Substitutions in an antibody Fv against a Bacillota conserved domain protein

The target was a conserved domain protein from Bacillota: MENIIGISEAARLIGIAEQPLRCMLKSNKCTFGVAYKREGSTRHIYRIDKNALDRCLKGEQNLFKN

The starting antibody Fv, with each chain numbered sequentially, was: VH: EVQLVESGGGLVQPGGSLKLSCAASGFYFRFFYVHWVRQASGKGLEWVGRIKTKFDNYATAYAASMRGRLTISRDDSKNTAFLQMNSLKSDDTAMYYCVITIEPAPAQWGQGTLVTVSS VL: DIVMTQSPLSLSVTPGEPASISCRSSQSLVDSDGHTYLEWYLQKPGQSPQPLIYLASYRESGVPDRFSGSGSGTDFTLKIIRVEAEDAGTYYCMQNLQDPLTFGQGTRLEIK

Backbone model:
């Protein structure tokens, strides 16, 4: 079962502030989450896969795509 | 809480060697590039080199001005990076800072360790 | 190497008045990810540089909102709306687009 977490928890797990993490996700370079806008919205939605992030935190996977 | 603590500075004679350490805590050190930046008293900031991550094969780069006198390494299991300096000259006297980066987050700086090269 | 040029190199400001510091890079600091890799720092005597602004315009956590950064490409500005005594020190811009990291020469801000 996929486990989705928010920005606040993910930022704490990585050890960075929330705004840099939002910027990181908006760059579309992360292996552990995405940022997107719903049609008609100016605000981003962030979805972070806890299982993917945990693999990164264990050193099994890079935070960033090749 | 992110912390970076440099150590290993001190007084050394010209031609000598020193190994500086940067101990990290409060974050996943293995994902960050580690840079060394120095500042002579009353002068500006000068980058001396950096080491990338495991996923970049720990690739290093050095300032041309340091001419093969430096080696940067890291031990991710100990959350520590190192700057080995050899053939030190008096104009290497400076405060040495450990600086970590992870795109696109802002760089984070330690408090520095002073290296004095004098006879 | 990307050359960073600051102006002015020295600035004396009455408390409560605005201050503006310019930084110019020898090439664009915009990366393929759309971000502009320009940072601003304040260094007080005897201290390490403390971060103020990253990605040209984002304030670092804990930095007062009287500080703002602007610019894109090669021309950047740090503004302080109303200078306070604690703002005294040397301001540096830095590019974090490519190795080597390079810095402006610094702008010393004095409070009259």

All structures and effects described here were predicted by a model, and none was tested in an experiment.

The first mutant, light D33E, was computed to be unfavorable. In CDR-L1, the aspartate had formed a salt bridge with target K29. Glutamate kept the charge and added a methylene, so length may have mattered, but the mutant could not be placed reliably enough to tell.

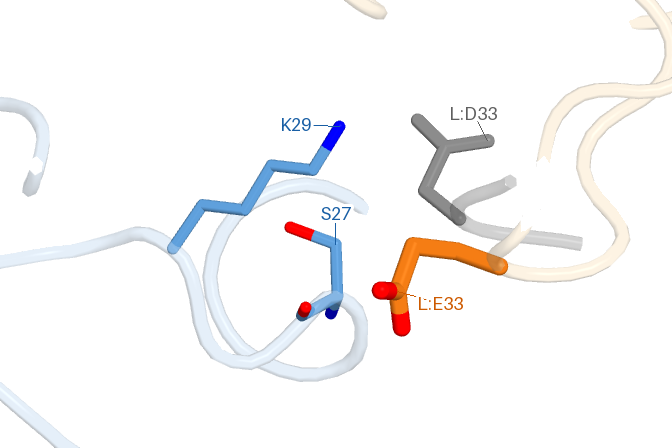
Light D33E near target S27 and K29, with the old side chain gray, the new one orange and target residues blue. Dashes in these pictures mark polar contacts in a single prediction; the discussion ignores those that don't recur across predictions.

Heavy Y28F, in CDR-H1, was computed to be about neutral. Phenylalanine gave up packing on target L13 but kept the contact with target L57 and the backbone-to-backbone hydrogen bond with target I14. The tyrosine hydroxyl seemed dispensable, and the baseline stayed unchanged.

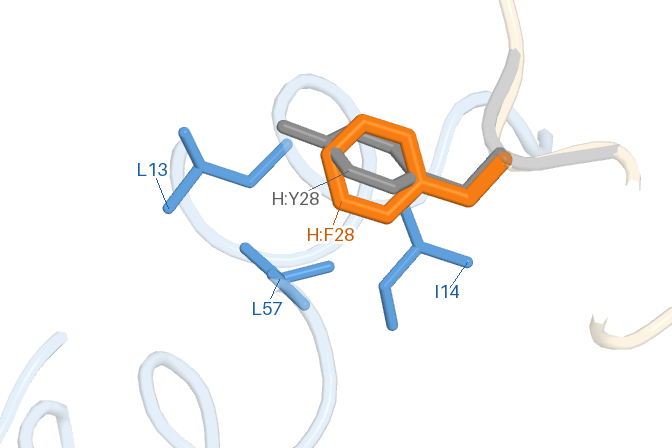
Heavy Y28F beside target L13, I14 and L57.

Together, heavy F55V and I102M made the antibody far less likely to bind, by the model. Heavy F55 in CDR-H2 had rested on target Q61 and N62, and heavy I102 in CDR-H3 on target M24 and F64. No dependable pose emerged, and the loss could not be assigned to either substitution.

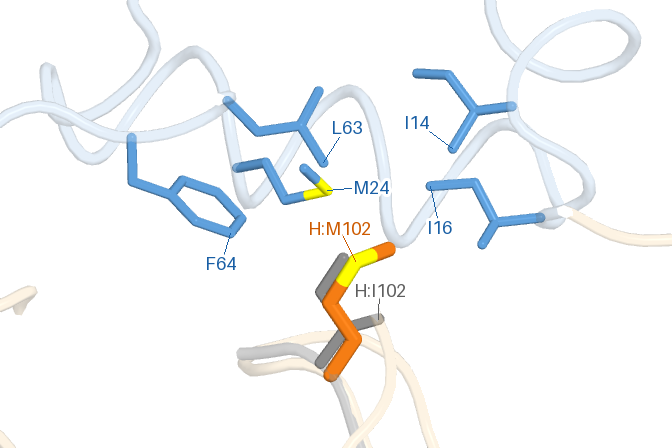
Heavy I102M among target I14, I16, M24, L63 and F64.

Heavy R30K left the predicted likelihood of binding about the same. The CDR-H1 arginine had donated a hydrogen bond to the backbone of target L57, whereas lysine only grazed target L57, K58 and G59. That bond was apparently worth little.

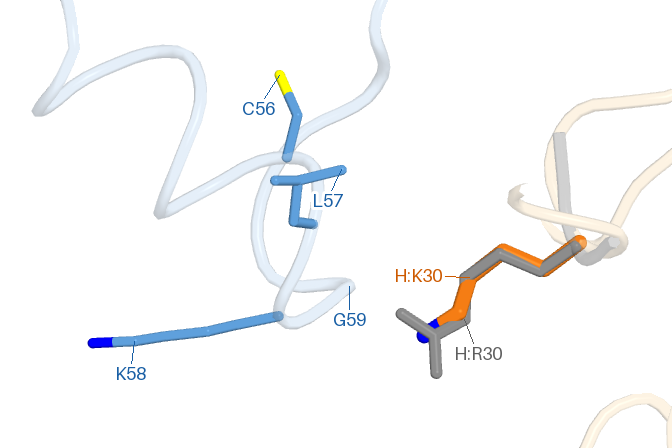
Heavy R30K near target C56, L57, K58 and G59.

Light Y54L, a framework substitution, was computed to be strongly unfavorable. Tyrosine had lain against target P20, and the leucine mutant had no trustworthy placement. Aromatic faces pack well on proline rings, an arrangement that branched leucine probably could not reproduce.

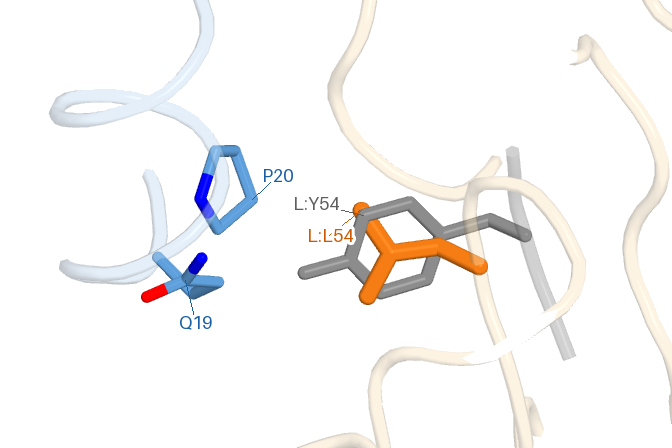
Light Y54L beside target Q19 and P20.

With heavy Y28I, binding was about as likely as before, by the model. Isoleucine packed on target I14 instead of L13 and L57, and kept the backbone hydrogen bond, which needs no particular side chain. New hydrogen bonds, from heavy R30 to the backbone of target C56 and from light D33 to target S27, brought no net gain. The starting design remained the baseline.

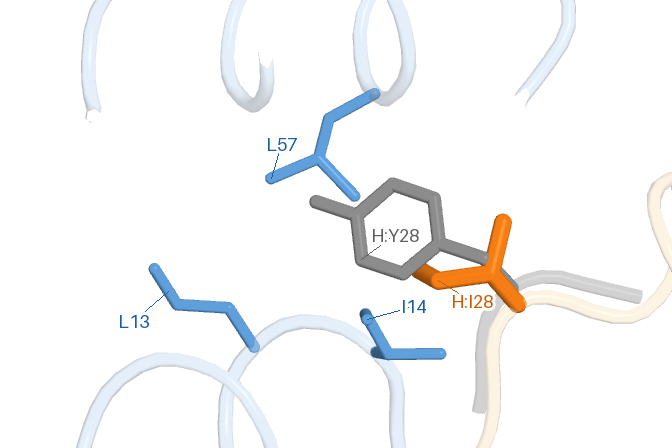
Heavy Y28I with target L13, I14 and L57.

Heavy R30F was computed to be strongly favorable and became the baseline. The arginine's hydrogen bond gave way to a ring packed on target L57 and G59. Nearby, heavy F31 gained contact with target N62, while heavy K54 packed on target G59 and hydrogen-bonded to its backbone. A leucine beside a glycine offers nonpolar surface and accessible backbone, which plausibly suited a flat ring better than a flexible, charged chain.

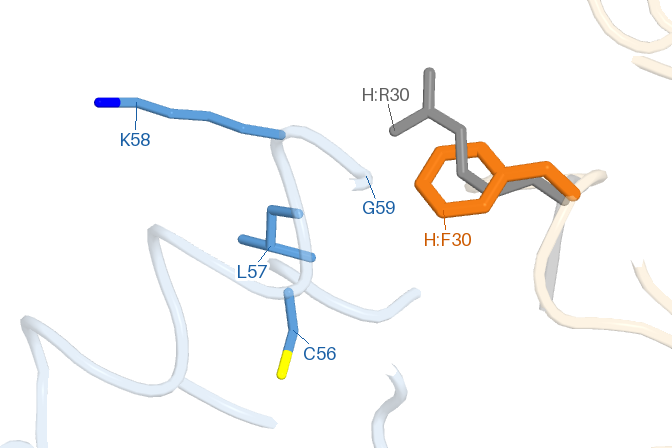
Heavy R30F near target C56, L57, K58 and G59.

Adding heavy A105V made binding more likely, by the model, and this substitution was also carried forward. Both residues packed on target P20 from CDR-H3, but valine's two extra methyl groups may have filled the space more fully. Light D33 also gained packing on target K29.

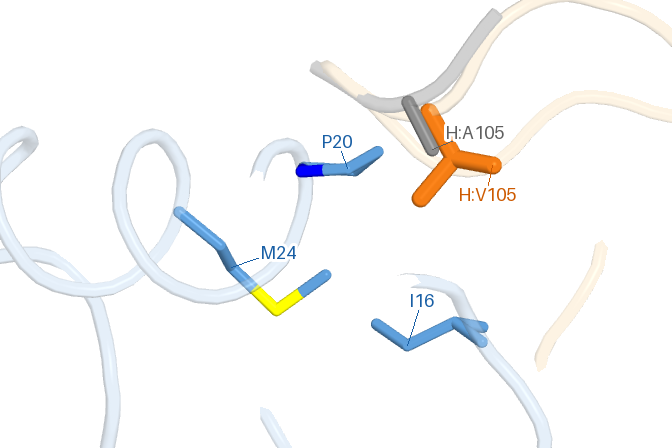
Heavy A105V among target I16, P20 and M24.

Light Y54F made no appreciable computed difference and was not kept. Phenylalanine sat on target P20 as tyrosine had. Set beside the leucine result, this suggested that the ring mattered and the hydroxyl did not.

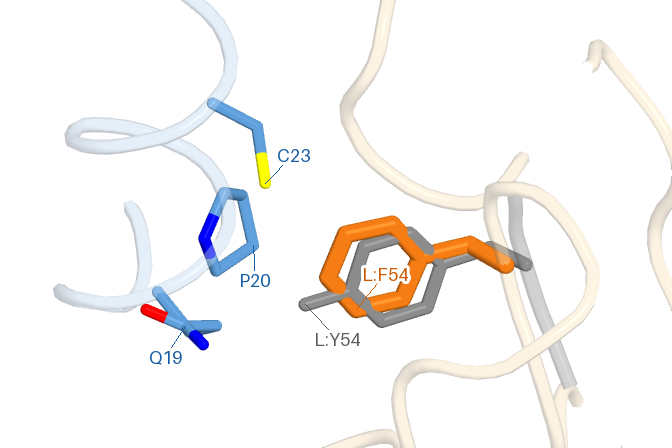
Light Y54F beside target Q19, P20 and C23.

The heavy F31Y mutant was less likely to bind than the baseline, by the model. In CDR-H1, phenylalanine had packed on target C56, L57 and L63. Tyrosine traded target L57 for N62 and added hydrogen bonds to the backbone of target C56 and Q61. Those bonds may not have repaid the cost of moving a hydroxyl out of water into largely nonpolar surroundings.

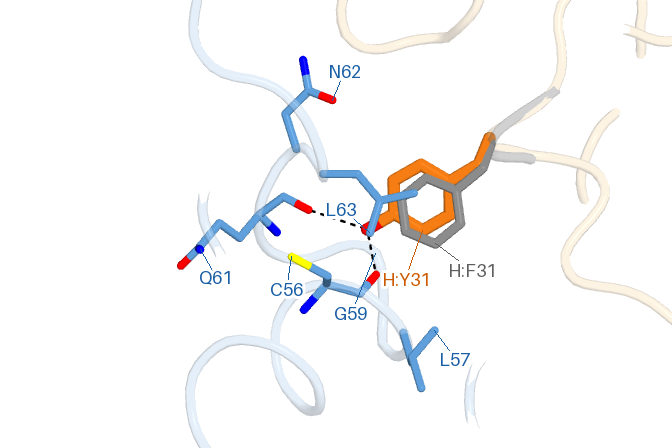
Heavy F31Y among target C56, L57, Q61, N62 and L63.

Heavy I102F came out as highly unfavorable in the computation. The ring kept isoleucine's contacts with target M24 and F64 and reached target L63, but heavy V105 lost its packing on target P20. The rigid, bulky side chain may have displaced the rest of CDR-H3.

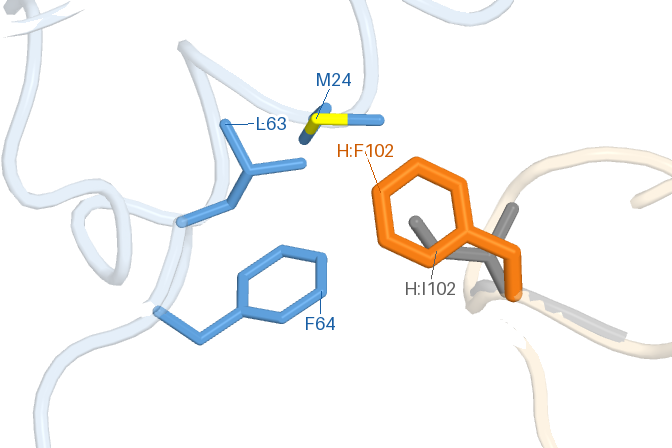
Heavy I102F against target M24, L63 and F64.

Pairing heavy Y28H with light Y37W was computed to be unfavorable. Histidine retained the baseline's packing on target I14 and L57 and hydrogen-bonded to the backbone of target L13. Light Y37 had only brushed target S27 and K29, and tryptophan made no lasting contact. Although heavy P104 gained packing on target P20, light D31 lost its salt bridge to target K29, and light D33 lost its hydrogen bond to target S27 and its packing on K29. A disturbed CDR-L1 was a plausible cause, but neither substitution was tested alone.

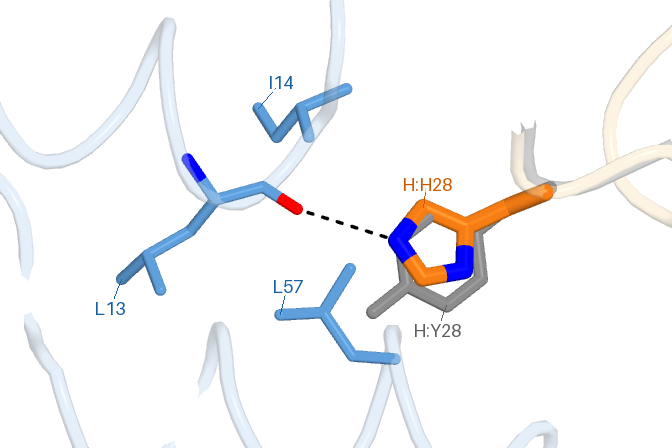
Heavy Y28H beside target L13, I14 and L57.

Combining heavy F31L with heavy I102M was computed to be favorable, and both entered the baseline. Leucine kept packing on target L63 while giving up C56 and L57. Methionine kept target F64 and exchanged target M24 for L63. The contacts did not obviously explain the gain, though a smaller residue and a flexible one may have fitted well together around target L63. Neither could be credited alone, but methionine was evidently acceptable here, despite the earlier result alongside heavy F55V.

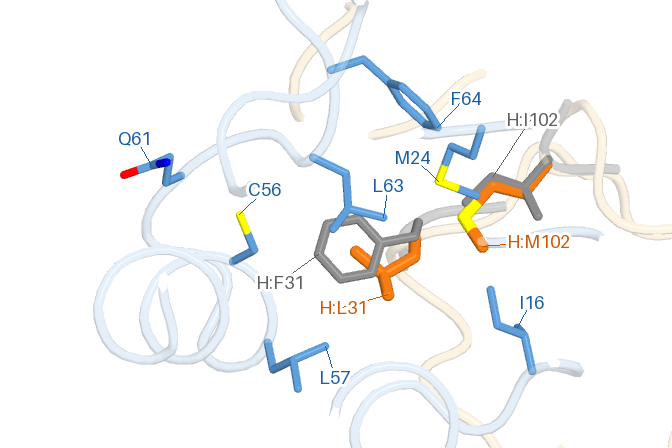
Heavy F31L and I102M with target M24, C56, L57, L63 and F64.

Light Y54D left the antibody much less likely to bind, by the model. Aspartate made no persistent contact where tyrosine had covered target P20. Heavy P106 also lost target P20, light Y58 lost target C23, and light D33 lost its hydrogen bond to target S27. New packing of heavy M102 on target M24 and heavy P104 on target P20 did not compensate. Again, this position appeared to need an aromatic ring.

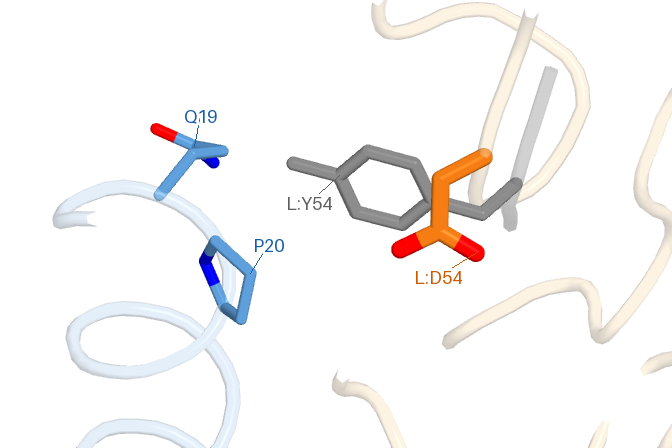
Light Y54D beside target Q19 and P20.

Heavy F30E was computed to be very unfavorable. Where phenylalanine had covered target L57 and G59, glutamate scarcely reached L57, and heavy K54 no longer packed on target G59. This reinforced the inference that the patch preferred a nonpolar ring to a charge of either sign.

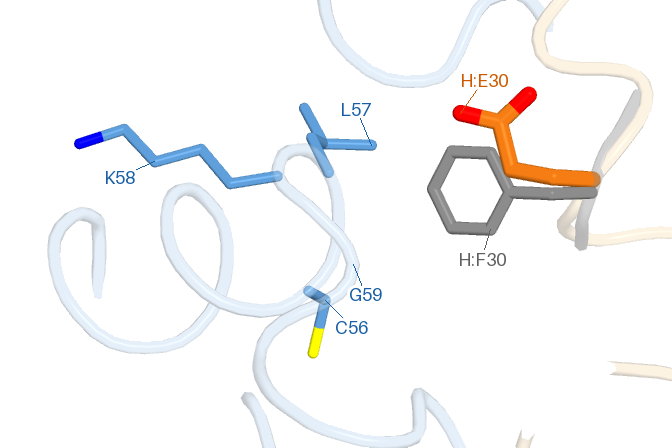
Heavy F30E near target C56, L57, K58 and G59.

The best design carried heavy R30F, F31L, I102M and A105V with an unchanged light chain, and by the model it was far more likely to bind than the start. Its sequence was: VH: EVQLVESGGGLVQPGGSLKLSCAASGFYFFLFYVHWVRQASGKGLEWVGRIKTKFDNYATAYAASMRGRLTISRDDSKNTAFLQMNSLKSDDTAMYYCVITMEPVPAQWGQGTLVTVSS VL: DIVMTQSPLSLSVTPGEPASISCRSSQSLVDSDGHTYLEWYLQKPGQSPQPLIYLASYRESGVPDRFSGSGSGTDFTLKIIRVEAEDAGTYYCMQNLQDPLTFGQGTRLEIK

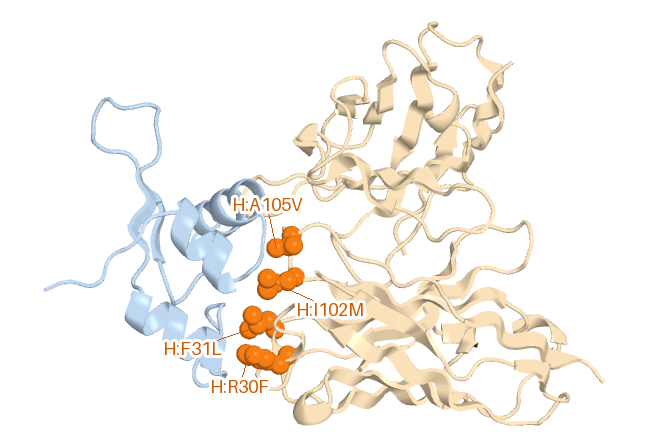
The final complex, with the target pale blue, the antibody pale orange and the side chains that differ from the start as orange spheres.

Overall, the predictions favored nonpolar side chains of well-matched size on the heavy chain: a ring at position 30 against target L57 and G59, leucine at 31 paired with methionine at 102 around target L63 and F64, and valine at 105 against target I16 and P20. Heavy K54 and F55 held the target loop from G59 to N62, while heavy position 28 accepted tyrosine, phenylalanine or isoleucine. On the light chain, they favored an aromatic ring at 54 over target P20, and keeping the polar contacts of light D31, D33 and H35 around target S27 and K29. They disfavored charge at heavy 30, tyrosine at heavy 31, phenylalanine at heavy 102, glutamate at light 33 and loss of the ring at light 54.